User: I have a 74-residue minibinder for phosphatidylethanolamine-binding protein from Ecdysozoa.

Target: MFKKLLFSFIVLINLYNKCEGGSELVQKRLREDEIVPDVLQKLSDVDFLKVSYLKNSKADLGNILTPTQVKEQPEIEYDANPNDFYTLLMTDPDAPSRMEPTFREFRHWLVVNIPGNDIENGETVIEYIGSGPPKDTGLHRYVFLVFKQSKGKIDFDGPYVSNHSPLSRPSTSTRDLIDKYDLELVAANFFEAEYDDYVPTVHFQLSGKSG

Starting design: GIEELQKLLKEIIALAKASGDQNAMLGAFMAWLELVQFKQKVEEKGYEDEKDFQEALKALKELKRQVEEINASQ

Structure prediction before any mutation:
């Protein structure tokens, strides 16, 4: 009787929500959490970027993770044309805080000239460093962006930066990067994090000291 | 103590931003990071070490002087 119709309606709602979870959901979350305009000027079609940390920790469009959970470089997955080159960026617009982002943006990871989705064969120009939100600065947004390089391989104009160096990380602009290299956004994700007891280790790592 | 260092750093950041110089901004960031670590050390010890404070103050004053020179050379 009505149970069959109600069950079919629930199934259709769940299927509808799954289909809406693609580009429209990503765009909605990026706008609601002000990634537009704080990092990106505008949006077009954009896929969900899969960002997977150890112990089943994942970025999921603004969920909270801890600096401890994200201390090691994540696995990244996206749909790519194997004949194209891609740029991967992780950036924090909230350095030193979202309220007073005087060092917006802080660049955490930058890999250019990625052939298709094969990040290991890309050129890591800024090595991964995990989240380091200072104590009492609240939640910081950690944004992952994958761009298609519209003109093929690029000659990146900047020094290689190790995971023990702050060089070229603070006061950077994703908008300038996009404009300079004609980048086209294809996938995005983000998480939020605040201070935990691992952060002093990240700050020490950034200072270039061996301890 | 720390409030004096924080006030001086705020001045340095403003000067570095006005310079448009990326090395000045990196210097301001490194000074900020040192101050974060200084604050953490004070919280762990429960007191401010006077030698540590004077070293930080001297370093910030020298950084301010360097950023002022960059601004004057523009």
């Amino acid at each position: 009787m009505f149970k069959k119709l109600l069950f079919s309606f629930i199934v259709l709602i769940n299927l509808y929500n799954k289909c809406e979870g693609g580009s429209e959901l990503v765009q909605k979350r990026l706008r609601e959490d002000e990634i537009v305009p704080d990092v990106l000027q505008k949006l077009s079609d954009v896929d969900f970027l899969k960002v997977s940390y150890l112990k089943n920790s994942k970025a999921d469009l603004g969920n909270i993770l801890t600096p401890t959970q994200v201390k090691e470089q994540p696995e990244i997955e996206y749909d790519a044309n194997p004949n194209d080159f891609y740029t991967l960026l992780m950036t924090d617009p909230d350095a030193p805080s979202r309220m007073e982002p005087t060092f917006r943006e802080f660049r955490h990871w930058l890999v250019v000239n990625i052939p298709g989705n094969d990040i290991e064969n890309g050129e890591t120009v800024i090595e991964y460093i995990g989240s380091g939100p200072p104590k009492d600065t609240g939640l910081h947004r950690y944004v992952f962006l994958v761009f298609k390089q519209s003109k093929g391989k690029i000659d990146f104009d900047g020094p290689y930066v190790s995971n023990h160096s702050p060089l070229s990380r603070p006061s950077t602009s994703t908008r300038d990067l996009i404009d300079k290299y004609d980048l086209e956004l294809v996938a995005a994700n983000f998480f939020e994090a605040e201070y935990d007891d691992y952060v002093p280790t990240v700050h020490f790592q950034l200072s270039g000291k061996s301890g | 103590g720390i409030e004096e260092l924080q006030k001086l750093l705020k001045e340095i950041i403003a000067l570095a931003k006005a310079s448009g110089d990326q090395n000045a901004m990196l210097g301001a960031f490194m000074a900020w990071l040192e101050l974060v670590q200084f604050k953490q050390k004070v919280e762990e010890k429960g007191y401010e070490d006077e030698k540590d404070f004077q070293e930080a103050l001297k370093a910030l004053k020298e950084l301010k002087r360097q950023v002022e020179e960059i601004n004057a050379s523009q």

How does it sit?

Reply: All structures and binding outcomes here are computed, not measured. The binder's second helix supplies most of the interface. Its Met25, Leu26, Ala28, Phe29 and Trp32 cover a patch around target Phe103, Pro166 and Pro170, while Leu33 meets the target helix bearing His203. From the first helix, Ile13 and Lys17 reach the target's Thr102–Phe103 loop.

Residues numbered above 74 are the target's; the others mentioned are the binder's. Each variant is compared with the parent, the best design so far.

User: My colleague thinks Phe29Ile+Gln40Arg binds more poorly than the start. Is that true?

Reply: Phe29 nestles among target Phe103, Phe106, Pro166 and Pro170, while Gln40 grazes Tyr195. Yes, predicted binding is far weaker, and no reliable pose emerges. Isoleucine may fail to fill the ring's space, though this pair alone cannot assign blame.

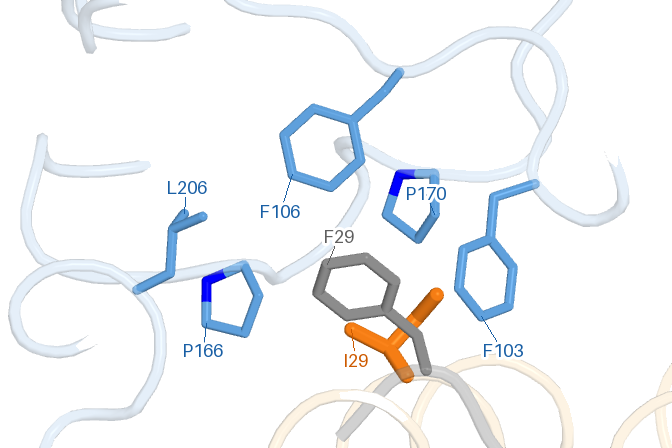
Phe29Ile near target Phe103, Phe106, Pro166 and Pro170, with the old side chain gray, the new one orange and target residues blue. In every panel, a dashed line is a polar contact in that particular model; the description keeps to bonds found in a majority of the models.

User: How would you describe the impact of Lys17Gln+Glu34Gln?

Reply: Lys17 rests on target Thr102 and hydrogen-bonds to its backbone; Glu34 forms a salt bridge with Lys209. The predicted impact is positive, making this the parent. Gln17 keeps the hydrogen bond and Ile13 gains Thr102, but the salt bridge goes and Leu33 loses Ser207. These contacts do not readily explain the gain.

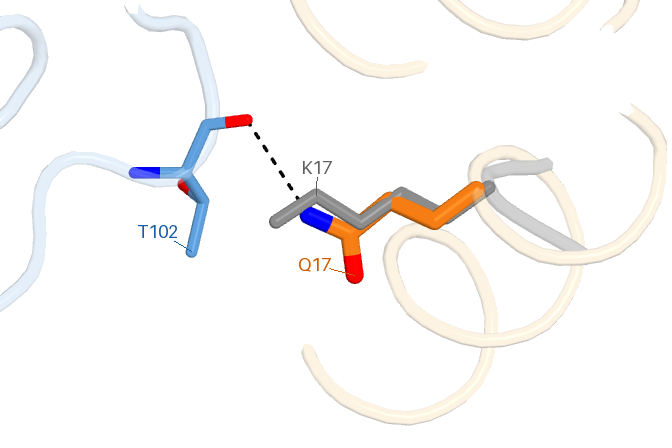
Lys17Gln beside target Thr102.

User: Does Gln37His+Gln40Arg make a better binder?

Reply: Gln37 brushes target His203 and Phe204, and Gln40 brushes Pro200. No, predicted binding is about the same, so the parent stays. Arg40 settles against Pro200, His37 finds no lasting partner, and Gln17 loses its hydrogen bond. Arginine's apparent harmlessness here points to Phe29Ile as the earlier problem.

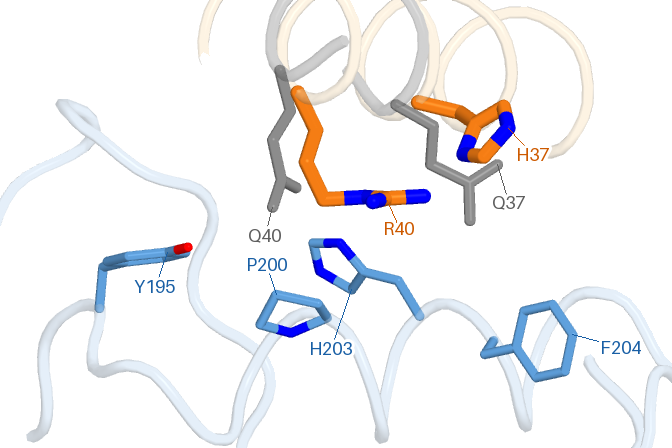
Gln37His+Gln40Arg with target Tyr195, Pro200, His203 and Phe204.

User: Is my colleague right to expect weaker binding from Leu33Val+Glu43Asp?

Reply: Leu33 lies against target His203 and Leu206, and Glu43 pairs with Lys135. Yes, modelled binding is much weaker. Val33 only skims His203, and Asp43 loses the salt bridge. Both replacements keep their chemical character but are shorter, so reach probably matters.

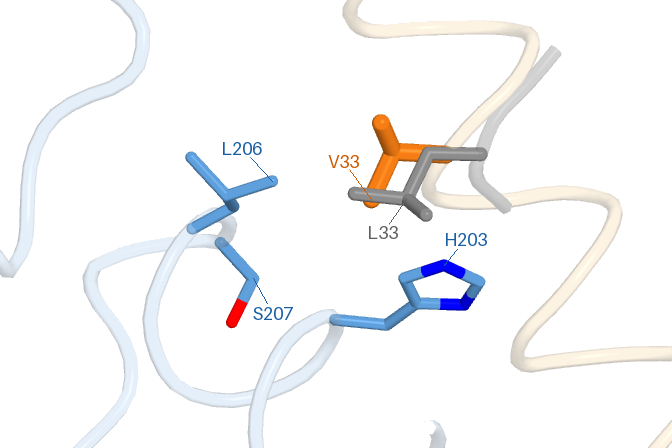
Leu33Val with target His203, Leu206 and Ser207.

User: What effect does Val36Glu+Gln40Thr have?

Reply: Val36 scarcely reaches target His203, and Gln40 scarcely reaches Pro200. The predicted effect is favorable, and this becomes the parent. Glu36 now packs against His203 and Thr40 against Pro200, while Leu33 regains Ser207. Closer packing along this target helix plausibly outweighs the loss of Gln17's hydrogen bond, though neither replacement can be credited alone.

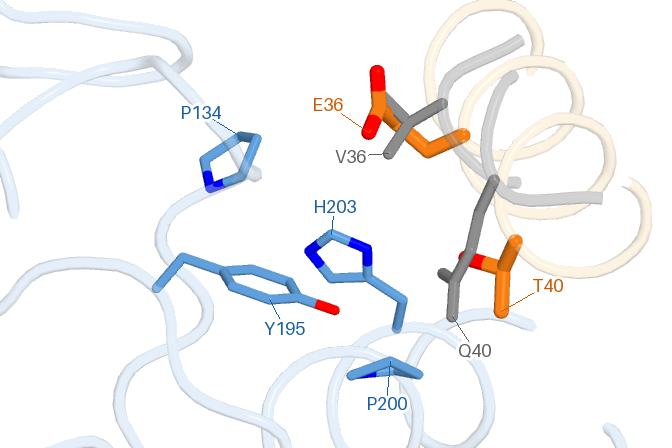
Val36Glu+Gln40Thr with target Pro134, Tyr195, Pro200 and His203.

User: Is Leu26Met+Met30Gln an improvement?

Reply: Leu26 covers target Pro166, Leu167 and Pro170; Met30 just brushes Pro166. No, computed binding is comparable, and the parent stands. Both new residues keep those contacts, while target Ser171 trades Met25's packing for a hydrogen bond from Gln22. Flexible, nonpolar methionine seems a fair substitute for leucine here.

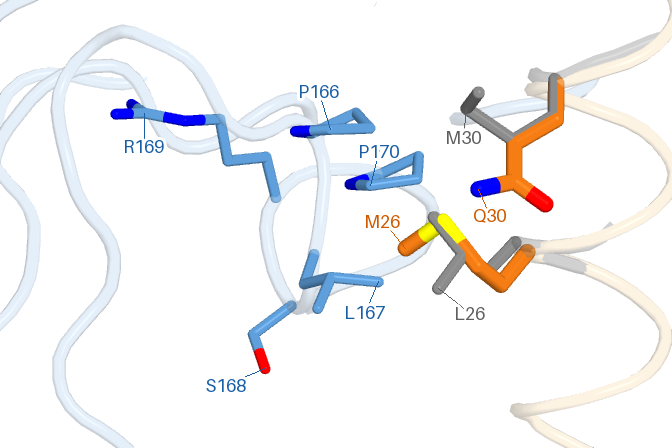
Leu26Met+Met30Gln along the target loop from Pro166 to Pro170.

User: My colleague suspects Gln34Glu+Glu48Ile weakens binding. Do you agree?

Reply: Gln34 lightly touches target Lys209, and Glu48, in a binder loop, has no stable target contact. Yes, it is predicted to bind less well. Neither new residue engages the target steadily, so restoring glutamate does not restore its salt bridge here. The contacts leave the decline unexplained.

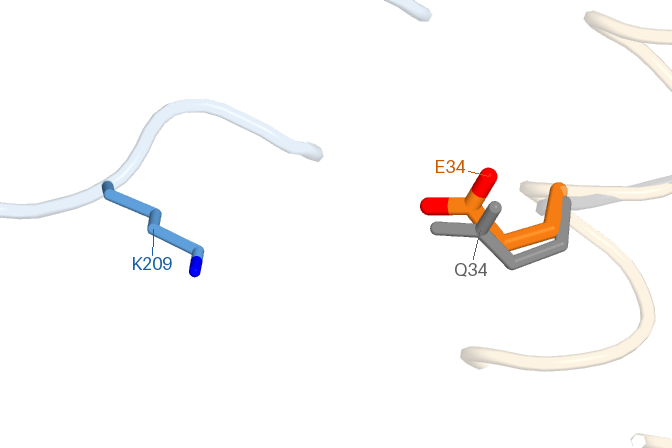
Gln34Glu near target Lys209.

User: How does Leu26Phe+Phe29Trp affect binding?

Reply: Leu26 and Phe29 share target Pro166 and Pro170, with Phe29 also meeting Phe103 and Phe106. The predicted effect is strongly negative. Both larger residues keep their partners, and Trp29 adds Leu206, so lost contacts are no explanation. The extra bulk may fit poorly against the rigid prolines.

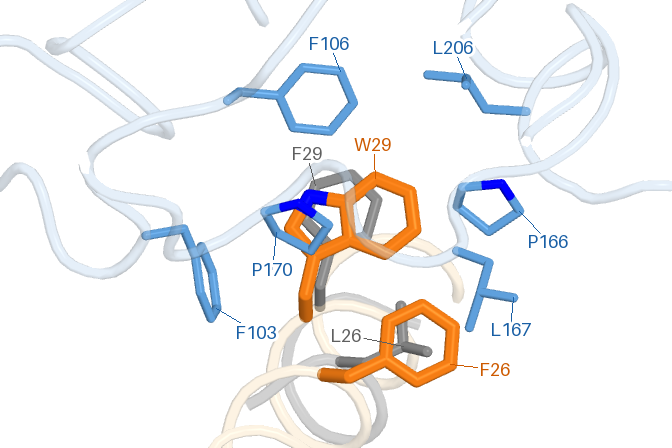
Leu26Phe+Phe29Trp with target Phe103, Phe106, Pro166, Leu167, Pro170 and Leu206.

User: Does Leu33Tyr+Gln34Arg improve the binder?

Reply: Leu33 sits against target His203, Leu206 and Ser207, and Gln34 grazes Lys209. No, it is predicted to be far worse. Tyr33 packs against His203 and hydrogen-bonds to its backbone but loses the other two partners, and Arg34 holds nothing steadily. Phe29 also loses Pro166 and Glu36 loses His203, suggesting that the large ring disturbs neighboring packing.

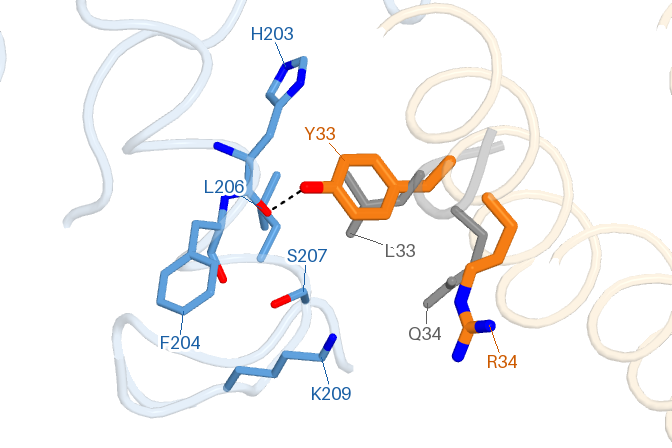
Leu33Tyr+Gln34Arg with target His203, Leu206, Ser207 and Lys209.

User: Does Ile13Val+Gln22Thr bind more poorly, as my colleague believes?

Reply: Ile13 touches target Thr102 and Phe103, while Gln22 skims the loop around Ser171. No, predicted binding is comparable, and the parent is kept. Val13 retains only Thr102, and Thr22 has no persistent contact. The lost contacts probably contribute little.

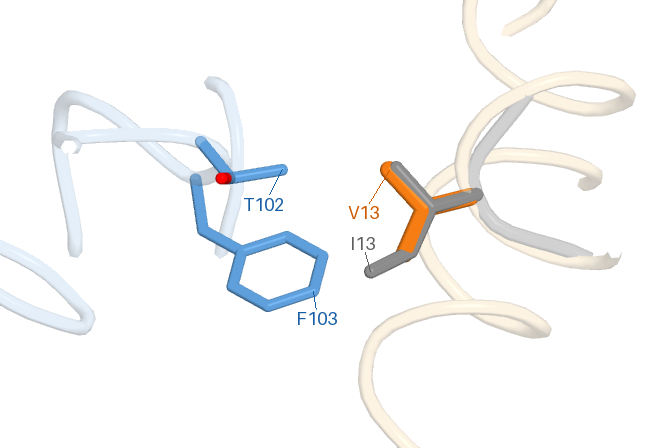
Ile13Val beside target Thr102 and Phe103.

User: What is the impact of Leu26Trp+Phe29Gln?

Reply: Leu26 lies on the target's Pro166–Pro170 loop, and Phe29 spans from there to Phe103 and Phe106. The computed impact is severely negative, with no dependable bound arrangement. A polar amide likely suits this nonpolar patch badly, and tryptophan may add crowding.

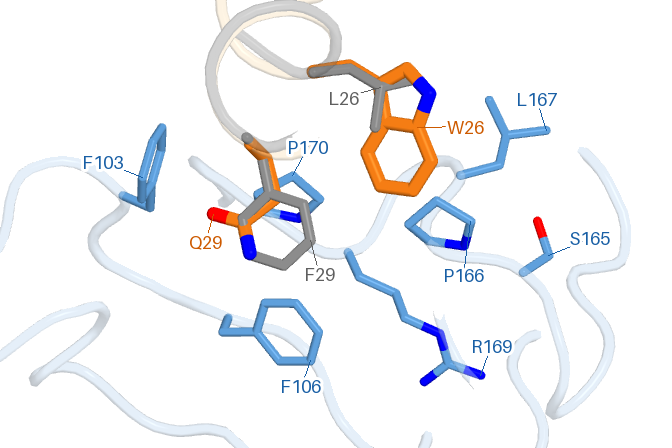
Leu26Trp+Phe29Gln laid onto the parent's pose, with target Phe103, Phe106, Pro166, Leu167 and Pro170.

User: Does Gln34Glu+Gln37Leu give a better binder?

Reply: Both glutamines graze target Lys209, and Gln37 also brushes His203, Phe204 and Ser207. Yes, predicted binding improves, and this is the new parent. Leu37 packs against His203, Phe204 and Lys209, Glu34 forms a salt bridge with Lys209, and Gln22 hydrogen-bonds to Ser171's backbone. Leucine plausibly suits the aromatic surface and helps position the lysine, since Glu34 makes no bridge in Gln34Glu+Glu48Ile, but their contributions are not separated.

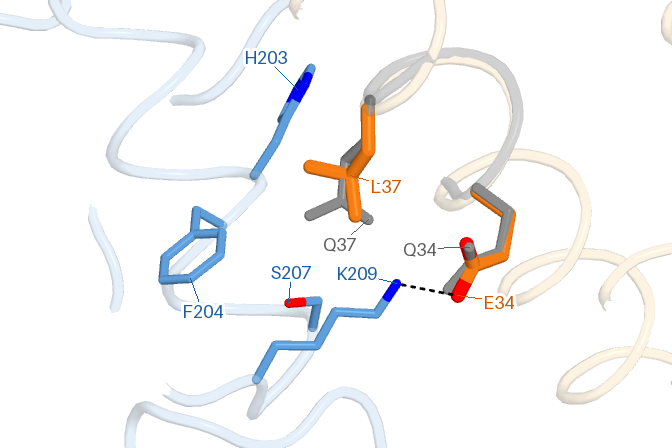
Gln34Glu+Gln37Leu with target His203, Phe204, Ser207 and Lys209.

User: My colleague expects Ile13Tyr+Leu37Val to trail this parent. What is your view?

Reply: Ile13 meets target Thr102 and Phe103, and Leu37 spans His203, Phe204 and Lys209. The prediction agrees: binding is weaker. Tyr13 keeps both partners, but Val37 retains only Phe204, which Thr40 now also touches. Valine's shorter reach is a likely cause, though tyrosine may contribute.

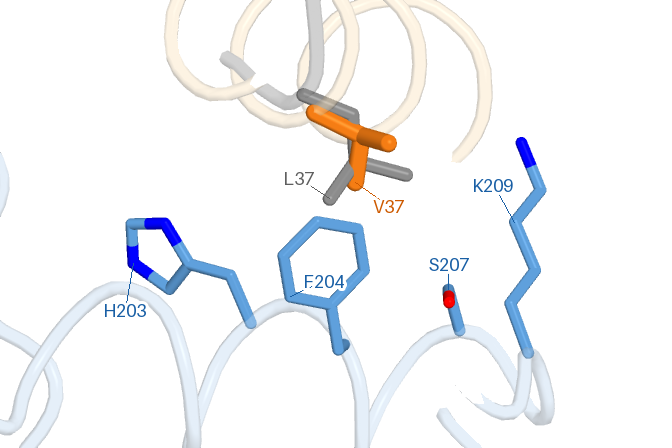
Leu37Val with target His203, Phe204, Ser207 and Lys209.

User: How would you rate the effect of Leu26Ile+Glu36Leu?

Reply: Leu26 contacts target Pro166, Leu167 and Pro170, and Glu36 leans on His203. The expected effect is negative. Ile26 keeps only Pro170, Leu36 switches to Pro134, and Ile13 loses Thr102. Branching close to the backbone may keep isoleucine from covering the loop, and leaving His203 could also be costly.

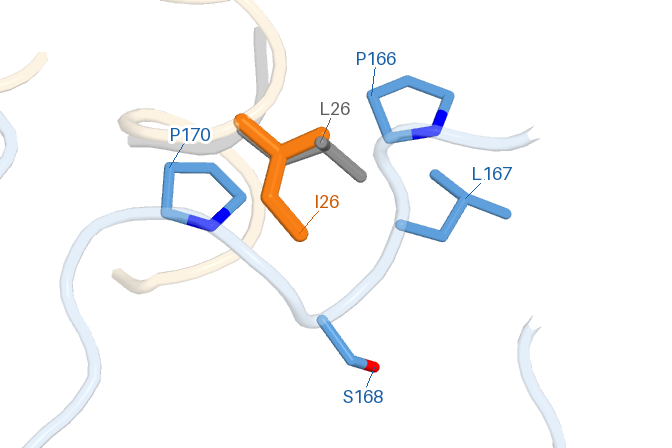
Leu26Ile with target Pro166, Leu167, Ser168 and Pro170.

User: Is the binder better with Phe29Tyr+Glu36Gln?

Reply: Phe29 sits among target Phe103, Phe106, Pro166, Pro170 and Leu206, with Glu36 against His203. No, modelled binding is much the same, so the parent remains. Tyr29 keeps all but Leu206, and Gln36 still meets His203. This suggests that a six-membered aromatic ring is what matters at 29, and that 36 needs no charge.

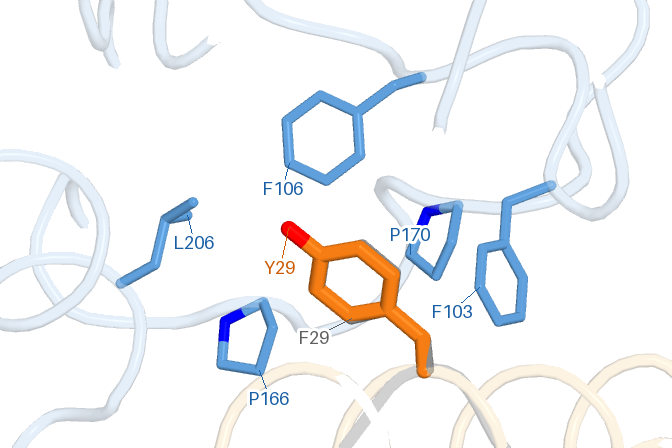
Phe29Tyr with target Phe103, Phe106, Pro166, Pro170 and Leu206.

User: Is Gln22Lys+Leu37Gln a poorer binder, as my colleague thinks?

Reply: Gln22 hydrogen-bonds to the backbone of target Ser171, and Leu37 rests on His203, Phe204 and Lys209. Yes, predicted affinity falls. Lys22 loses the bond, Gln37 makes only glancing contacts, and Leu26 slips off Pro166. Looser contact at either site could be responsible.

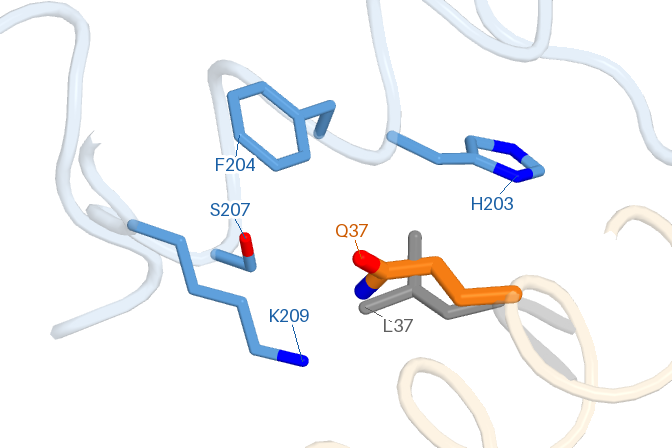
Leu37Gln with target His203, Phe204, Ser207 and Lys209.

User: What does Trp32Val+Leu37His do to binding?

Reply: Trp32 stretches across target Pro96, Phe103 and Pro134, while Leu37 covers His203, Phe204 and Lys209. Predicted binding drops sharply. Val32 reaches only Phe103, and His37 has no steady partner. Met30 and Glu36 pick up proline contacts, but Gln22 loses its hydrogen bond and Leu33 loses Ser207. Valine probably cannot replace tryptophan's broad face, compounding the loss at 37.

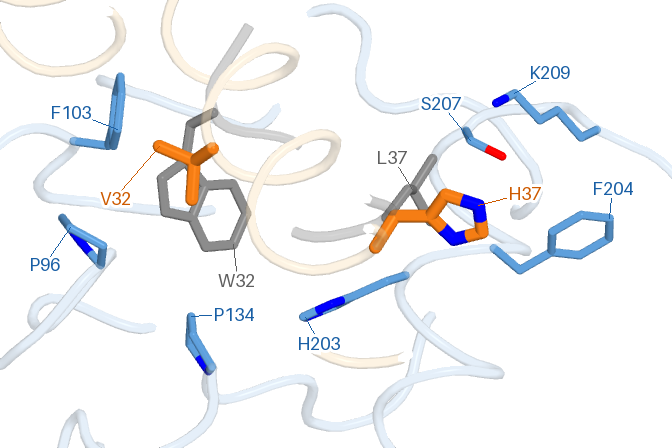
Trp32Val+Leu37His with target Pro96, Phe103, Pro134, His203, Phe204 and Lys209.

User: Does Leu33Ile+Thr40Met make it bind better?

Reply: Leu33 contacts target His203, Leu206 and Ser207, and Thr40 sits on Pro200. No, computed binding is far worse. Both new residues keep those partners, and Met30 gains Pro166, so the contacts do not account for it. Every variant replacing Leu33 fares badly, which hints that its exact shape matters, although each carries a second replacement.

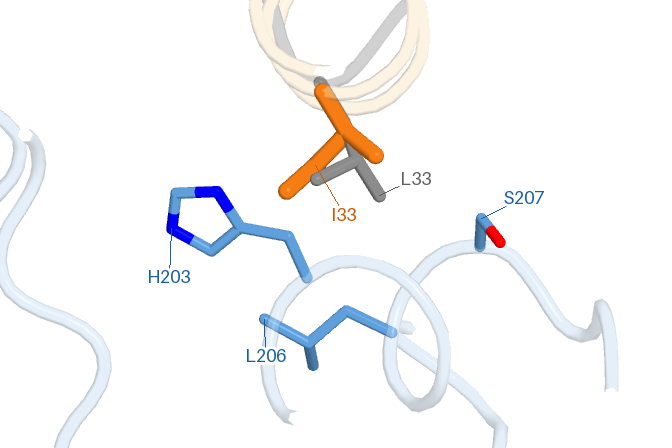
Leu33Ile with target His203, Leu206 and Ser207.

User: Which design is best overall?

Reply: The one carrying Lys17Gln+Val36Glu+Gln37Leu+Gln40Thr, with position 34 back at its original glutamate. It is predicted to bind far better than the start, with a confidently modelled interface.

Its sequence: GIEELQKLLKEIIALAQASGDQNAMLGAFMAWLELELFKTKVEEKGYEDEKDFQEALKALKELKRQVEEINASQ

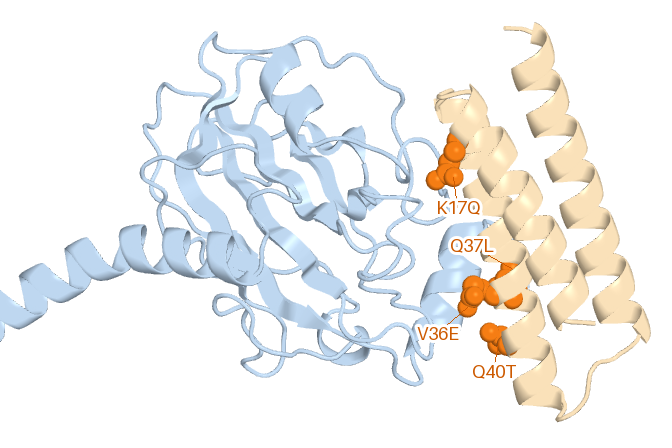
The final complex, with the target pale blue, the binder pale orange and side chains that differ from the start as orange spheres.

User: What does this target want from a binder?

Reply: The predictions favor a closely fitted nonpolar face on the second helix, though paired replacements make each position's preference an inference. At its center are phenylalanine or tyrosine at 29, between the target's phenylalanines and prolines; a broad tryptophan at 32, across Pro96, Phe103 and Pro134; and leucine at 33, against His203, Leu206 and Ser207. Leucine or methionine at 26 covers the Pro166 loop, and leucine at 37 extends the packing to Phe204.

Around these, they favor glutamate or glutamine at 36 against His203 and threonine at 40 on Pro200. Glutamates at 43 and 34 reach target Lys135 and Lys209, though the latter bridge depends on its surroundings. Positions 13 and 30 appear more forgiving.

They argue against shrinking 29 or 32, putting larger rings at 26 and 29 together, placing valine or isoleucine where the interface leucines sit, putting tyrosine at 33, or making 37 polar. On this surface, side-chain shape appears to matter as much as hydrophobicity.